Nanobody design against a RelE/ParE family toxin

The target was a type II toxin-antitoxin system RelE/ParE family toxin from Polaribacter.

Target sequence: MVTSISIVWSDKAKADLRYIHDRILDRTKSRNNAKNVKLDILHASKNIEFVEQYQVDEFLGKPFRRIIVRHFKLIYFVESKSSIIILEVFDSYRNPIEIRR

Starting nanobody, numbered sequentially along the chain: EVQLVESGGGLVQAGGSLRLSCAASGFTVSKGVTTWYRQAPGKEREWVAAIFESGIIVYADSVKGRFTISRDNSKNTVYLQMNSLKPEDTAVYYCNVLRFGPGGPSRAYWGQGTQVTVSS

Co-folded model of the target and the binder:
């Protein structure tokens, strides 16, 4: 039996991807550019073959990890050895902020 | 102003139970991801359980079957029911909330922590 990784996109991450697509379309007036950015991000998520394939996110720590695609950051939660949840996608210079410790 | 207040920690015998609470004010706790972490003296902080805005729940392997995370939206509170406690569960337990922002990155908020001590 082939072991595969379960990849679940959260409602937040889906909305983020739509926001990114729409923002690029508005700024560049290019449907092709907006589509290609969206596809690059989707393809990066599908390339995850091991849950620990990408670095632990420096701001959030374990179990969160991050992927850089173009200048966007994809944050995912490692649920188990065979399962991840895509939490959010945003411009890489807008890293999550810790407000209180 | 956003606040997270943990409560429910204490001293308990091995095999006993405790229920931790993470009460949020200043934002809606279901509009984010709540993660319980714990940190024992001299050890790195580790995640324990998380509940997502959708209701998806995940547990670390070390607590599966013993701990249950839940959310009460009417009280804007997330709970961690800890059963069959072991001495190795002794730690300060922290509530972390990743608050979703529209179109942008989440913001992380932490409570002050609540001590759980499990005696043998």
């Amino acid at each position: 039996m082939v072991t595969s990784i379960s990849i679940v996109w959260s409602d937040k991450a889906k909305a983020d991807l739509r926001y990114i697509h729409d923002r690029i379309l508005d700024r560049t007036k290019s449907r092709n550019n907006a589509k290609n950015v969206k596809l690059d991000i989707l393809h990066a998520s599908k390339n995850i073959e091991f849950v620990e394939q990408y670095q632990v996110d420096e701001f959030l720590g374990k179990p969160f990890r991050r992927i850089i695609v173009r200048h966007f950051k994809l944050i995912y939660f490692v649920e188990s050895k065979s399962s991840i949840i895509i939490l959010e996608v945003f411009d890489s210079y807008r890293n999550p902020i810790e407000i209180r410790r | 102003e956003v606040q997270l207040v943990e409560s429910g920690g204490g001293l308990v015998q091995a095999g006993g139970s405790l229920r931790l609470s993470c009460a949020a004010s200043g934002f809606t706790v279901s509009k984010g991801v709540t993660t319980w972490y714990r940190q024992a003296p001299g050890k790195e902080r580790e995640w324990v359980a998380a509940i997502f805005e959708s209701g998806i729940i995940v547990y670390a392997d070390s607590v599966k079957g013993r701990f249950t995370i839940s959310r009460d939206n009417s009280k804007n509170t997330v709970y961690l029911q800890m059963n069959s406690l072991k001495p190795e569960d002794t730690a300060v337990y922290y509530c972390n909330v990743l608050r979703f922002g529209p179109g942008g990155p989440s913001r992380a908020y932490w409570g002050q922590g609540t001590q759980v001590t499990v005696s043998s």

All structures and binding outcomes here are computational predictions, not assay results.

Step 1. Tyr59 in CDR2, which had no steady target contact, went to Gly, and Ala108 in CDR3 to Phe. Ala108 had made backbone hydrogen bonds with target Ile97 and Ile99 and rested against Glu98. The predicted consequence was a large loss of binding. Phe108 lay against target Phe59 and Leu60 instead, and the binder's Ser106 lost its backbone bond to target Glu88. The bulky ring may have displaced the loop, though Gly59 could also have contributed.

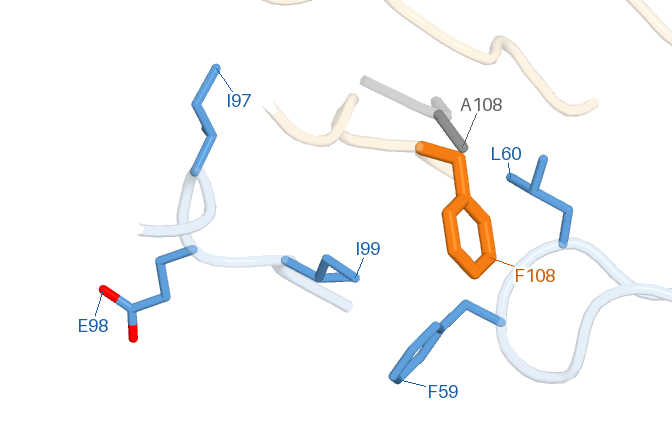
Ala108 to Phe near target Phe59, Leu60 and Ile97 to Ile99, with the old side chain gray, the new one orange and target residues blue. Here and below, any dashes link polar atoms that lie close in one sampled model; the text counts only contacts that most of the models share.

Step 2. Ser106 went to Lys and Ala108 to Val. The serine had hydrogen bonded to target Glu88 through both backbone and side chain. Set against the starting design, the variant was predicted to bind far less well. The pose shifted, with Lys106 only grazing target Asn95 and Val108 grazing Leu60. Lysine's positive charge did not preserve the Glu88 contact, which probably depended on a short side chain.

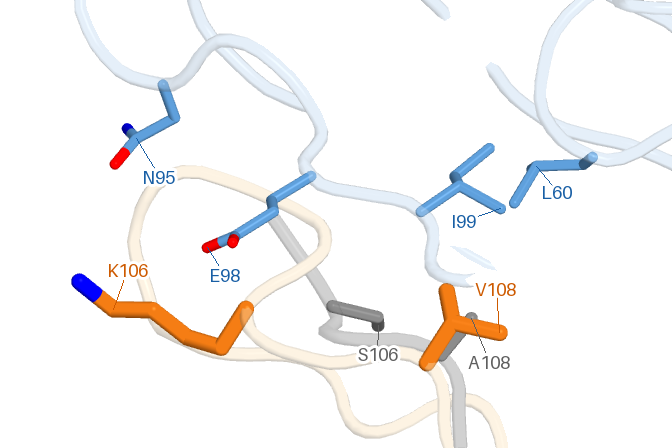
Ser106 to Lys and Ala108 to Val near target Leu60, Asn95, Glu98 and Ile99, with the old binder laid onto the new pose.

Step 3. The mutations were Ile56 to Val in CDR2, with Ser106 to Arg and Arg107 to Gly in CDR3. Ile56 had brushed target Val8 and Ile85, Ser106 had bonded to Glu88, and Arg107 had leaned on Ile99. With these applied, modelled binding was greatly reduced. No reliable pose emerged, so new contacts could not be read, but losing Ser106 was a plausible cause.

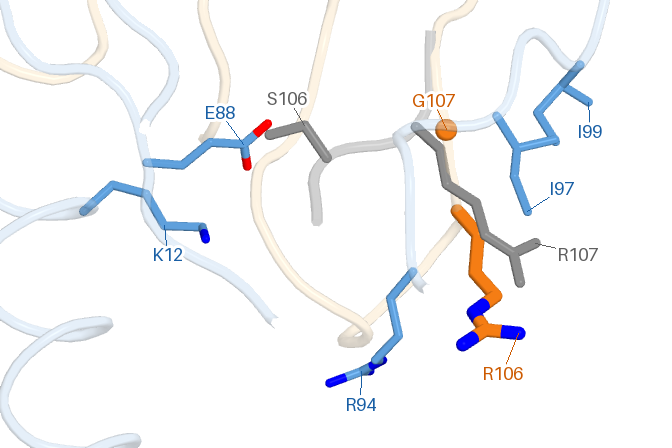
Ser106 to Arg and Arg107 to Gly, laid onto the earlier pose near target Glu88, Arg94, Ile97 and Ile99.

Step 4. Ser54 went to Asn, Pro102 to Arg and Ala108 to Pro. Of these, only Ala108 had steady contacts, with target Ile97 to Ile99. The variant was expected to hold the target more tightly and became the best design so far. Asn54 met target Asp11, Pro108 met Phe59, and Arg102 found no steady partner. The backbone bonds at 108 thus appeared dispensable. Proline may have stiffened CDR3, although no mutation was isolated.

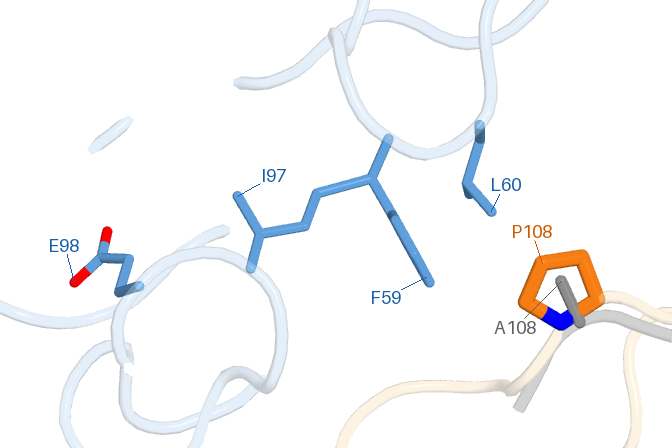
Ala108 to Pro beside target Phe59, Leu60, Ile97 and Glu98.

Step 5. Glu53 in CDR2 went to His, Phe100 in CDR3 to Gln, and Ser106 to Asn. Glu53 had bonded to the backbone of target Asp11 and Lys12, Phe100 had covered Lys12 and Leu87, and Ser106 had held Glu88. The complex was predicted to form far less readily. In a different pose, His53 and Gln100 bonded to target Glu88, Gln100 touched Phe90, and Asn106 skimmed Phe59. These new polar contacts apparently could not replace the original anchors.

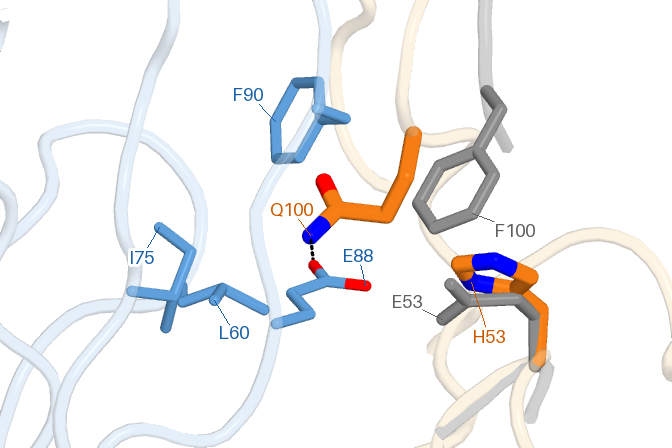
Phe100 to Gln and Glu53 to His near target Glu88 and Phe90, with the old binder laid onto the new pose.

Step 6. Phe52 in CDR2 went to Gly, Phe100 to Tyr and Gly104 to Leu. Phe52 had sat against target Phe77 and Ile85, while Gly104 had lightly touched Lys12, Glu88 and Phe90. The mutant was classed as strongly reducing predicted affinity. Gly52 had no steady contact, Tyr100 kept target Lys12 but lost Leu87, and Leu104 reached Arg94. The binder's Trp47 and Ala50 also left target Phe77, suggesting that the hydrophobic center had loosened.

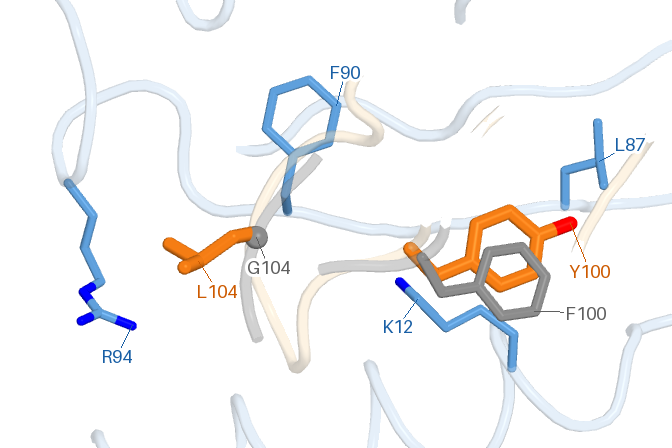
Gly104 to Leu and Phe100 to Tyr near target Lys12, Leu87, Phe90 and Arg94.

Step 7. Ala50 in CDR2 went to Tyr, and Gly101 and Pro105 in CDR3 each to Ala. They had touched, respectively, target Phe77, Lys12 (faintly), and Phe90 with Asn95. The computed result was a loss of binding. Tyr50 met target Pro63 and Phe77 and bonded to the Val78 backbone, Ala101 made a backbone bond to Lys12, and Ala105 kept Phe90. However, the binder's Trp47 lost target Phe77, perhaps crowded out by the tyrosine.

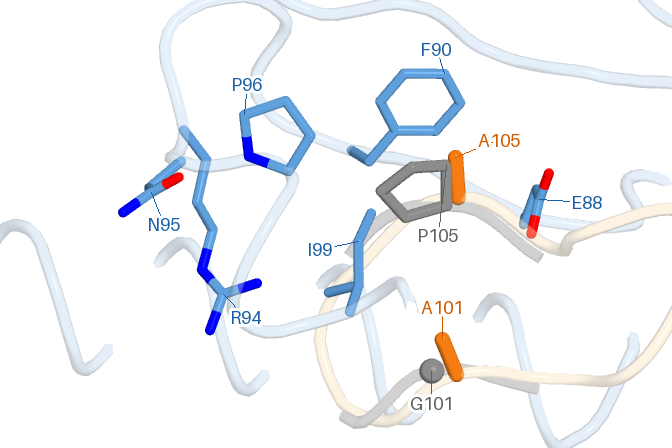
Pro105 to Ala and Gly101 to Ala near target Glu88, Phe90 and Asn95.

Step 8. Phe52, against target Phe77 and Ile85, went to Trp. Glu53, bonded to the target backbone but near the like charge of Asp11, went to Lys. Compared with the best design so far, predicted binding was far inferior. The pose shifted, taking Trp52 to target Phe64, Leu87 and Glu88. Lys53 lay against target Lys12, exchanging one like-charge pairing for another, and the larger ring probably did not fit the old site.

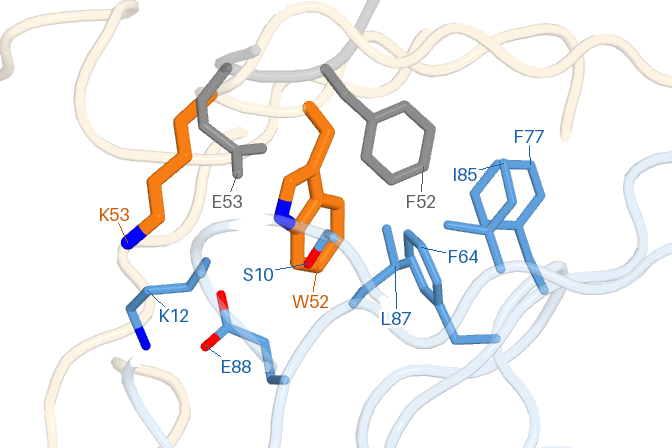
Phe52 to Trp and Glu53 to Lys among target Lys12, Phe64, Phe77, Ile85, Leu87 and Glu88.

Step 9. Glu53 and Ser106, hydrogen-bond partners of the target's Asp11–Lys12 backbone and Glu88 respectively, each went to Asp. With this pair in place, binding was predicted to fall sharply. Asp53 just reached target Lys12, and Asp106 had no steady contact. A carboxylate at 106 would be repelled by target Glu88, making it the likelier cause.

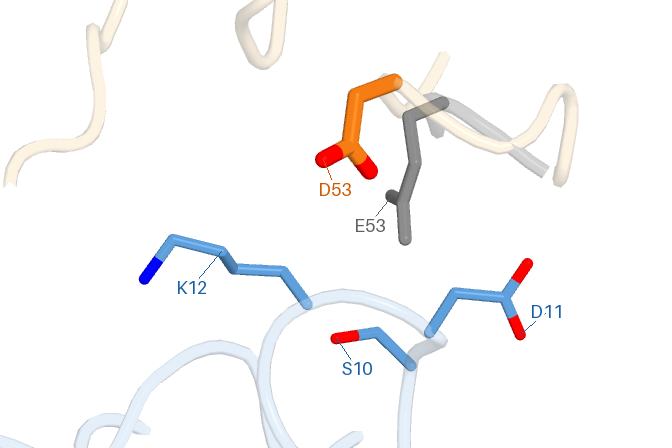
Glu53 to Asp beside target Ser10, Asp11 and Lys12.

Step 10. Phe52 went to Leu, Glu53 to Ala and Asn54 to Arg. This CDR2 stretch had contacted target Phe77, Ile85, Asp11 and Lys12. The target was expected to be held much more weakly. In a shifted pose, Leu52 touched target Phe77 and Leu87, Ala53 had no steady partner, and Arg54 lay against Asp11. That charge match seemingly could not offset losing the aromatic ring and the hydrogen bonds.

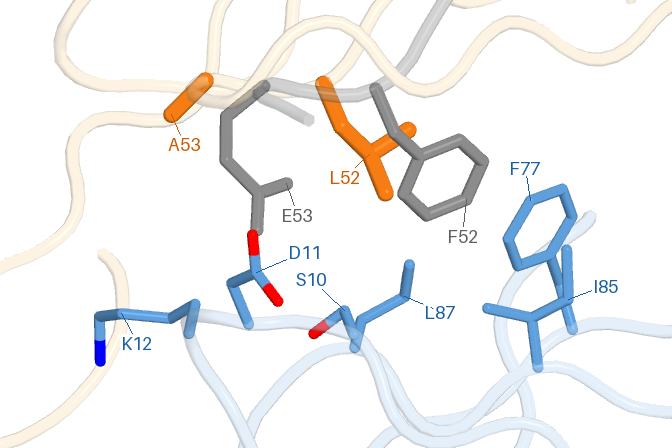
Phe52 to Leu and Glu53 to Ala near target Asp11, Lys12, Phe77, Ile85 and Leu87.

Step 11. Phe52 went to His, Gly101 to Asp and Pro105 to Leu, altering contacts with target Phe77 and Ile85, Lys12, and Phe90 and Asn95 in turn. The modelled complex formed much less readily. His52 kept both partners and added target Leu87, Asp101 only grazed Lys12, and Leu105 kept Phe90. Yet the pose shifted, and the binder's Trp47 and Ala50 lost target Phe77. A polar ring may have suited this greasy patch poorly.

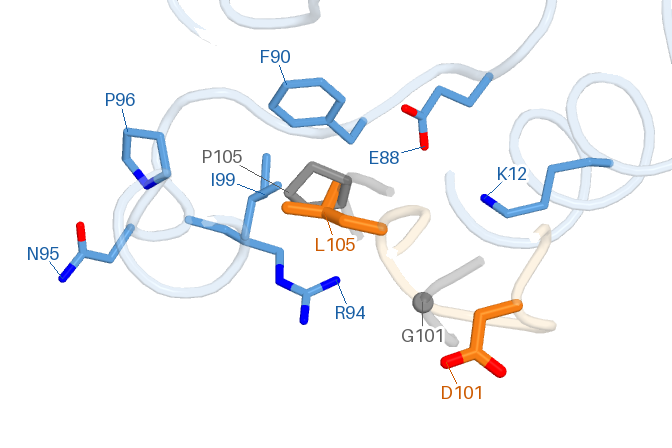
Pro105 to Leu and Gly101 to Asp near target Lys12, Phe90 and Asn95.

Step 12. Val33 in CDR1 went to Leu, and in CDR2 Glu53 went to Asp and Val58 to Ala. Val33 had scarcely reached target Leu87, Glu53 had bonded to the Asp11–Lys12 backbone, and Val58 had touched Phe77 and Glu79. The mutant ranked as affinity-enhancing in the prediction and became the best design so far. Leu33 reached both target Phe64 and Leu87, plausibly filling a hydrophobic gap. Ala58 kept its partners, and Asp53 retained the bond to the target Lys12 backbone. Its presence here pointed further to Asp106 as the problem in step 9.

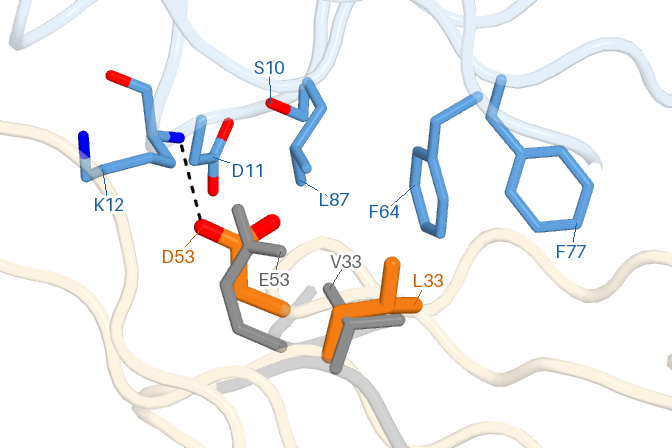
Glu53 to Asp and Val33 to Leu near target Asp11, Lys12, Phe64 and Leu87.

Step 13. Ala50, against target Phe77, went to Val, and Phe100, against target Lys12 and Leu87, to Trp. The outcome was a large computed loss of binding. Both new residues kept those partners, but the binder's Leu33, Tyr37 and Trp47 lost target Leu87, Pro63 and Glu79 respectively. Extra bulk at either site may have pushed the surfaces apart.

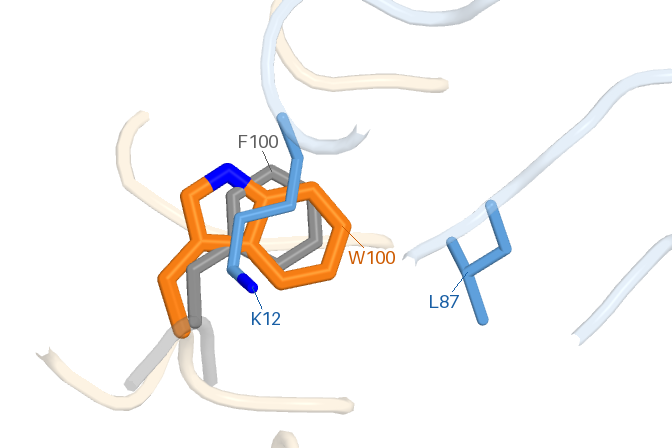
Phe100 to Trp beside target Lys12 and Leu87.

Step 14. Ile56 went to Ala, Arg102 to Asn and Gly103 to Arg. Ile56 had touched target Val8, Arg102 had brushed Arg94, and the Gly103 backbone had bonded to Arg94. Predicted binding was indistinguishable from that of the best design so far, which was retained. Ala56 lost contact, Asn102 grazed target Asp16, and Arg103 lay against Tyr19. These positions seemed tolerant, though gains and losses may have cancelled.

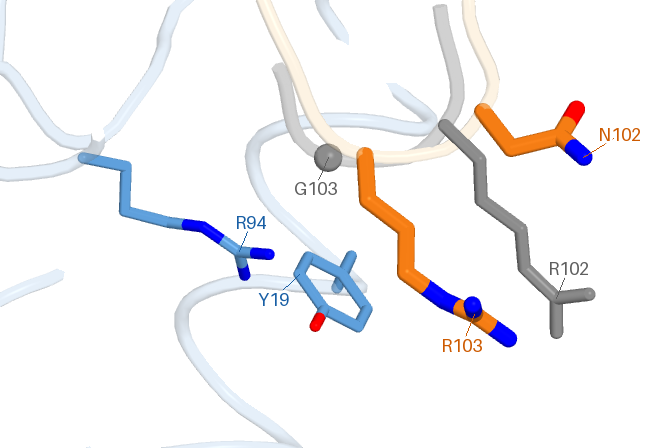
Gly103 to Arg and Arg102 to Asn near target Tyr19 and Arg94.

Step 15. Asn54, against target Asp11, went to Gly, and Gly101, lightly touching target Lys12 and Asp16, to Ile. With these applied, modelled binding was enhanced, and the variant became the best design so far. Gly54 only brushed target Asp11 and Ile101 only brushed Lys12, so direct contacts did not explain the gain. The loops may have settled better, since the binder's Ile56 now met target Ile85 and its Arg102 met Tyr19.

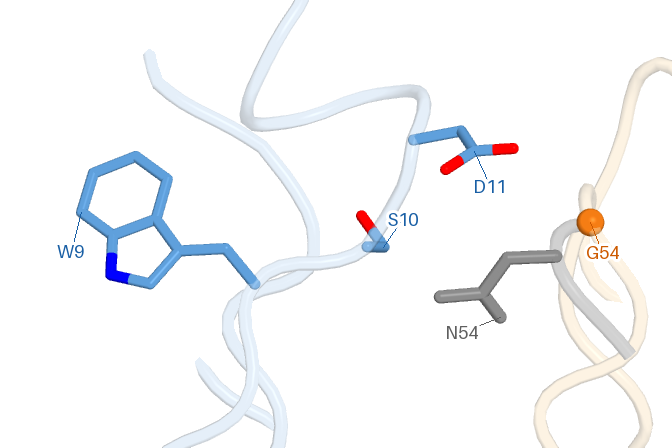
Asn54 to Gly beside target Trp9, Ser10 and Asp11.

Step 16. Ile101 went back to Gly, and Gly104 to Ser. Both had lightly touched target Lys12, and Gly104 also Glu88 and Phe90. The target was expected to be held about equally tightly, so neither mutation was kept. Gly101 made a backbone bond to target Lys12, and Ser104 kept the same light contacts. This hinted that Gly54 had mattered more than Ile101 in step 15, although Ser104 clouded the comparison.

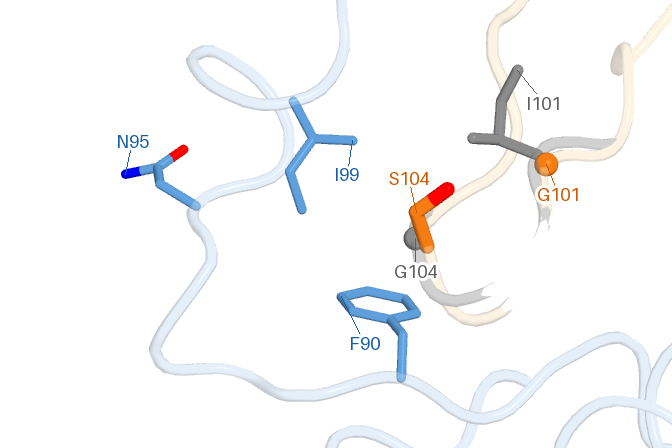
Gly104 to Ser and Ile101 to Gly, with target Phe90, Asn95 and Ile99.

Step 17. Ala58, against target Phe77 and Glu79, went back to Val, and Leu98 in CDR3, against target Leu60 and Phe64, went to Phe. The complex was predicted to form far less readily. The pose shifted, Val58 kept only target Phe77, and Phe98 traded Phe64 for Phe59. A new salt bridge between the binder's Asp53 and target Lys12 did not compensate. Because earlier designs had accommodated Val58, a poor fit of Phe98 was the likelier cause.

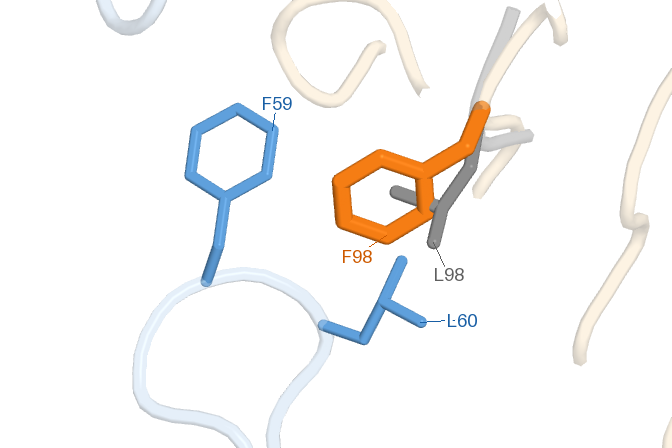
Leu98 to Phe near target Phe59 and Leu60, with the old binder laid onto the new pose.

Step 18. Asp53 went to Tyr, Leu98 to Ile and Phe100 to Tyr. Asp53 had bonded to the target Lys12 backbone, Leu98 had met Leu60 and Phe64, and Phe100 had covered Lys12 and Leu87. The mutant was classed as greatly lowering predicted affinity. Both tyrosines lay against target Lys12, Tyr100 exchanged Leu87 for Glu88, and Ile98 hardly reached Leu60. Poorer hydrophobic packing probably contributed, as did the loss of the backbone bond from the binder's Ser106 to target Glu88.

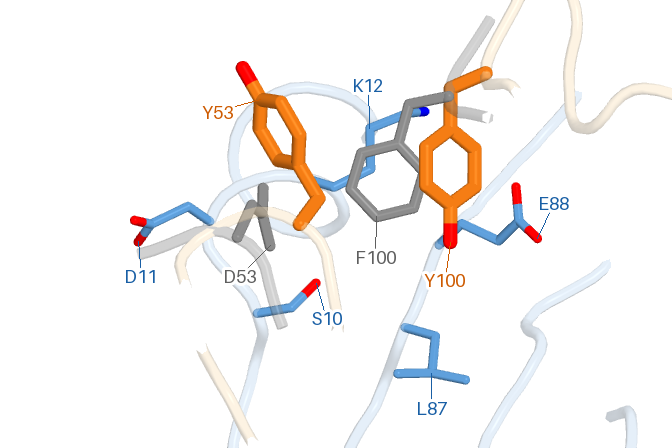
Phe100 to Tyr and Asp53 to Tyr near target Asp11, Lys12, Leu87 and Glu88.

The best design overall came from step 15, with a confidently modelled interface and far better predicted binding than the start. It carried Val33 to Leu, Glu53 to Asp, Ser54 to Gly, Val58 to Ala, Gly101 to Ile, Pro102 to Arg and Ala108 to Pro.

Final sequence: EVQLVESGGGLVQAGGSLRLSCAASGFTVSKGLTTWYRQAPGKEREWVAAIFDGGIIAYADSVKGRFTISRDNSKNTVYLQMNSLKPEDTAVYYCNVLRFIRGGPSRPYWGQGTQVTVSS

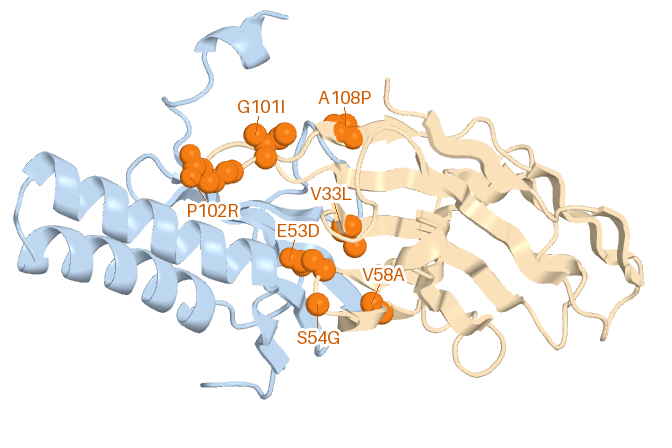
The final complex, with the target pale blue, the binder pale orange and side chains that differ from the start as orange spheres.

The predictions favored a close hydrophobic fit to the target's strand residues Phe64, Phe77, Ile85 and Leu87, and to its loop at Phe59, Leu60 and Pro63. On the binder, that meant leucines at 33 and 98, phenylalanines at 52 and 100, small alanines at 50 and 58, and framework Tyr37 and Trp47. Around this core they favored Ser106 bonding to target Glu88, an acidic residue at 53 bonding to the target Lys12 backbone, and prolines at 105 and 108 against target Phe90 and Phe59. Binder positions 54, 56 and 101 to 103 offered more freedom.

The predictions argued against enlarging Ala50, replacing Ser106, or changing Phe52, Leu98 or Phe100 even to close relatives. Every variant that did so fared worse, although each carried other mutations too. New contacts that came at the expense of this core were not favored.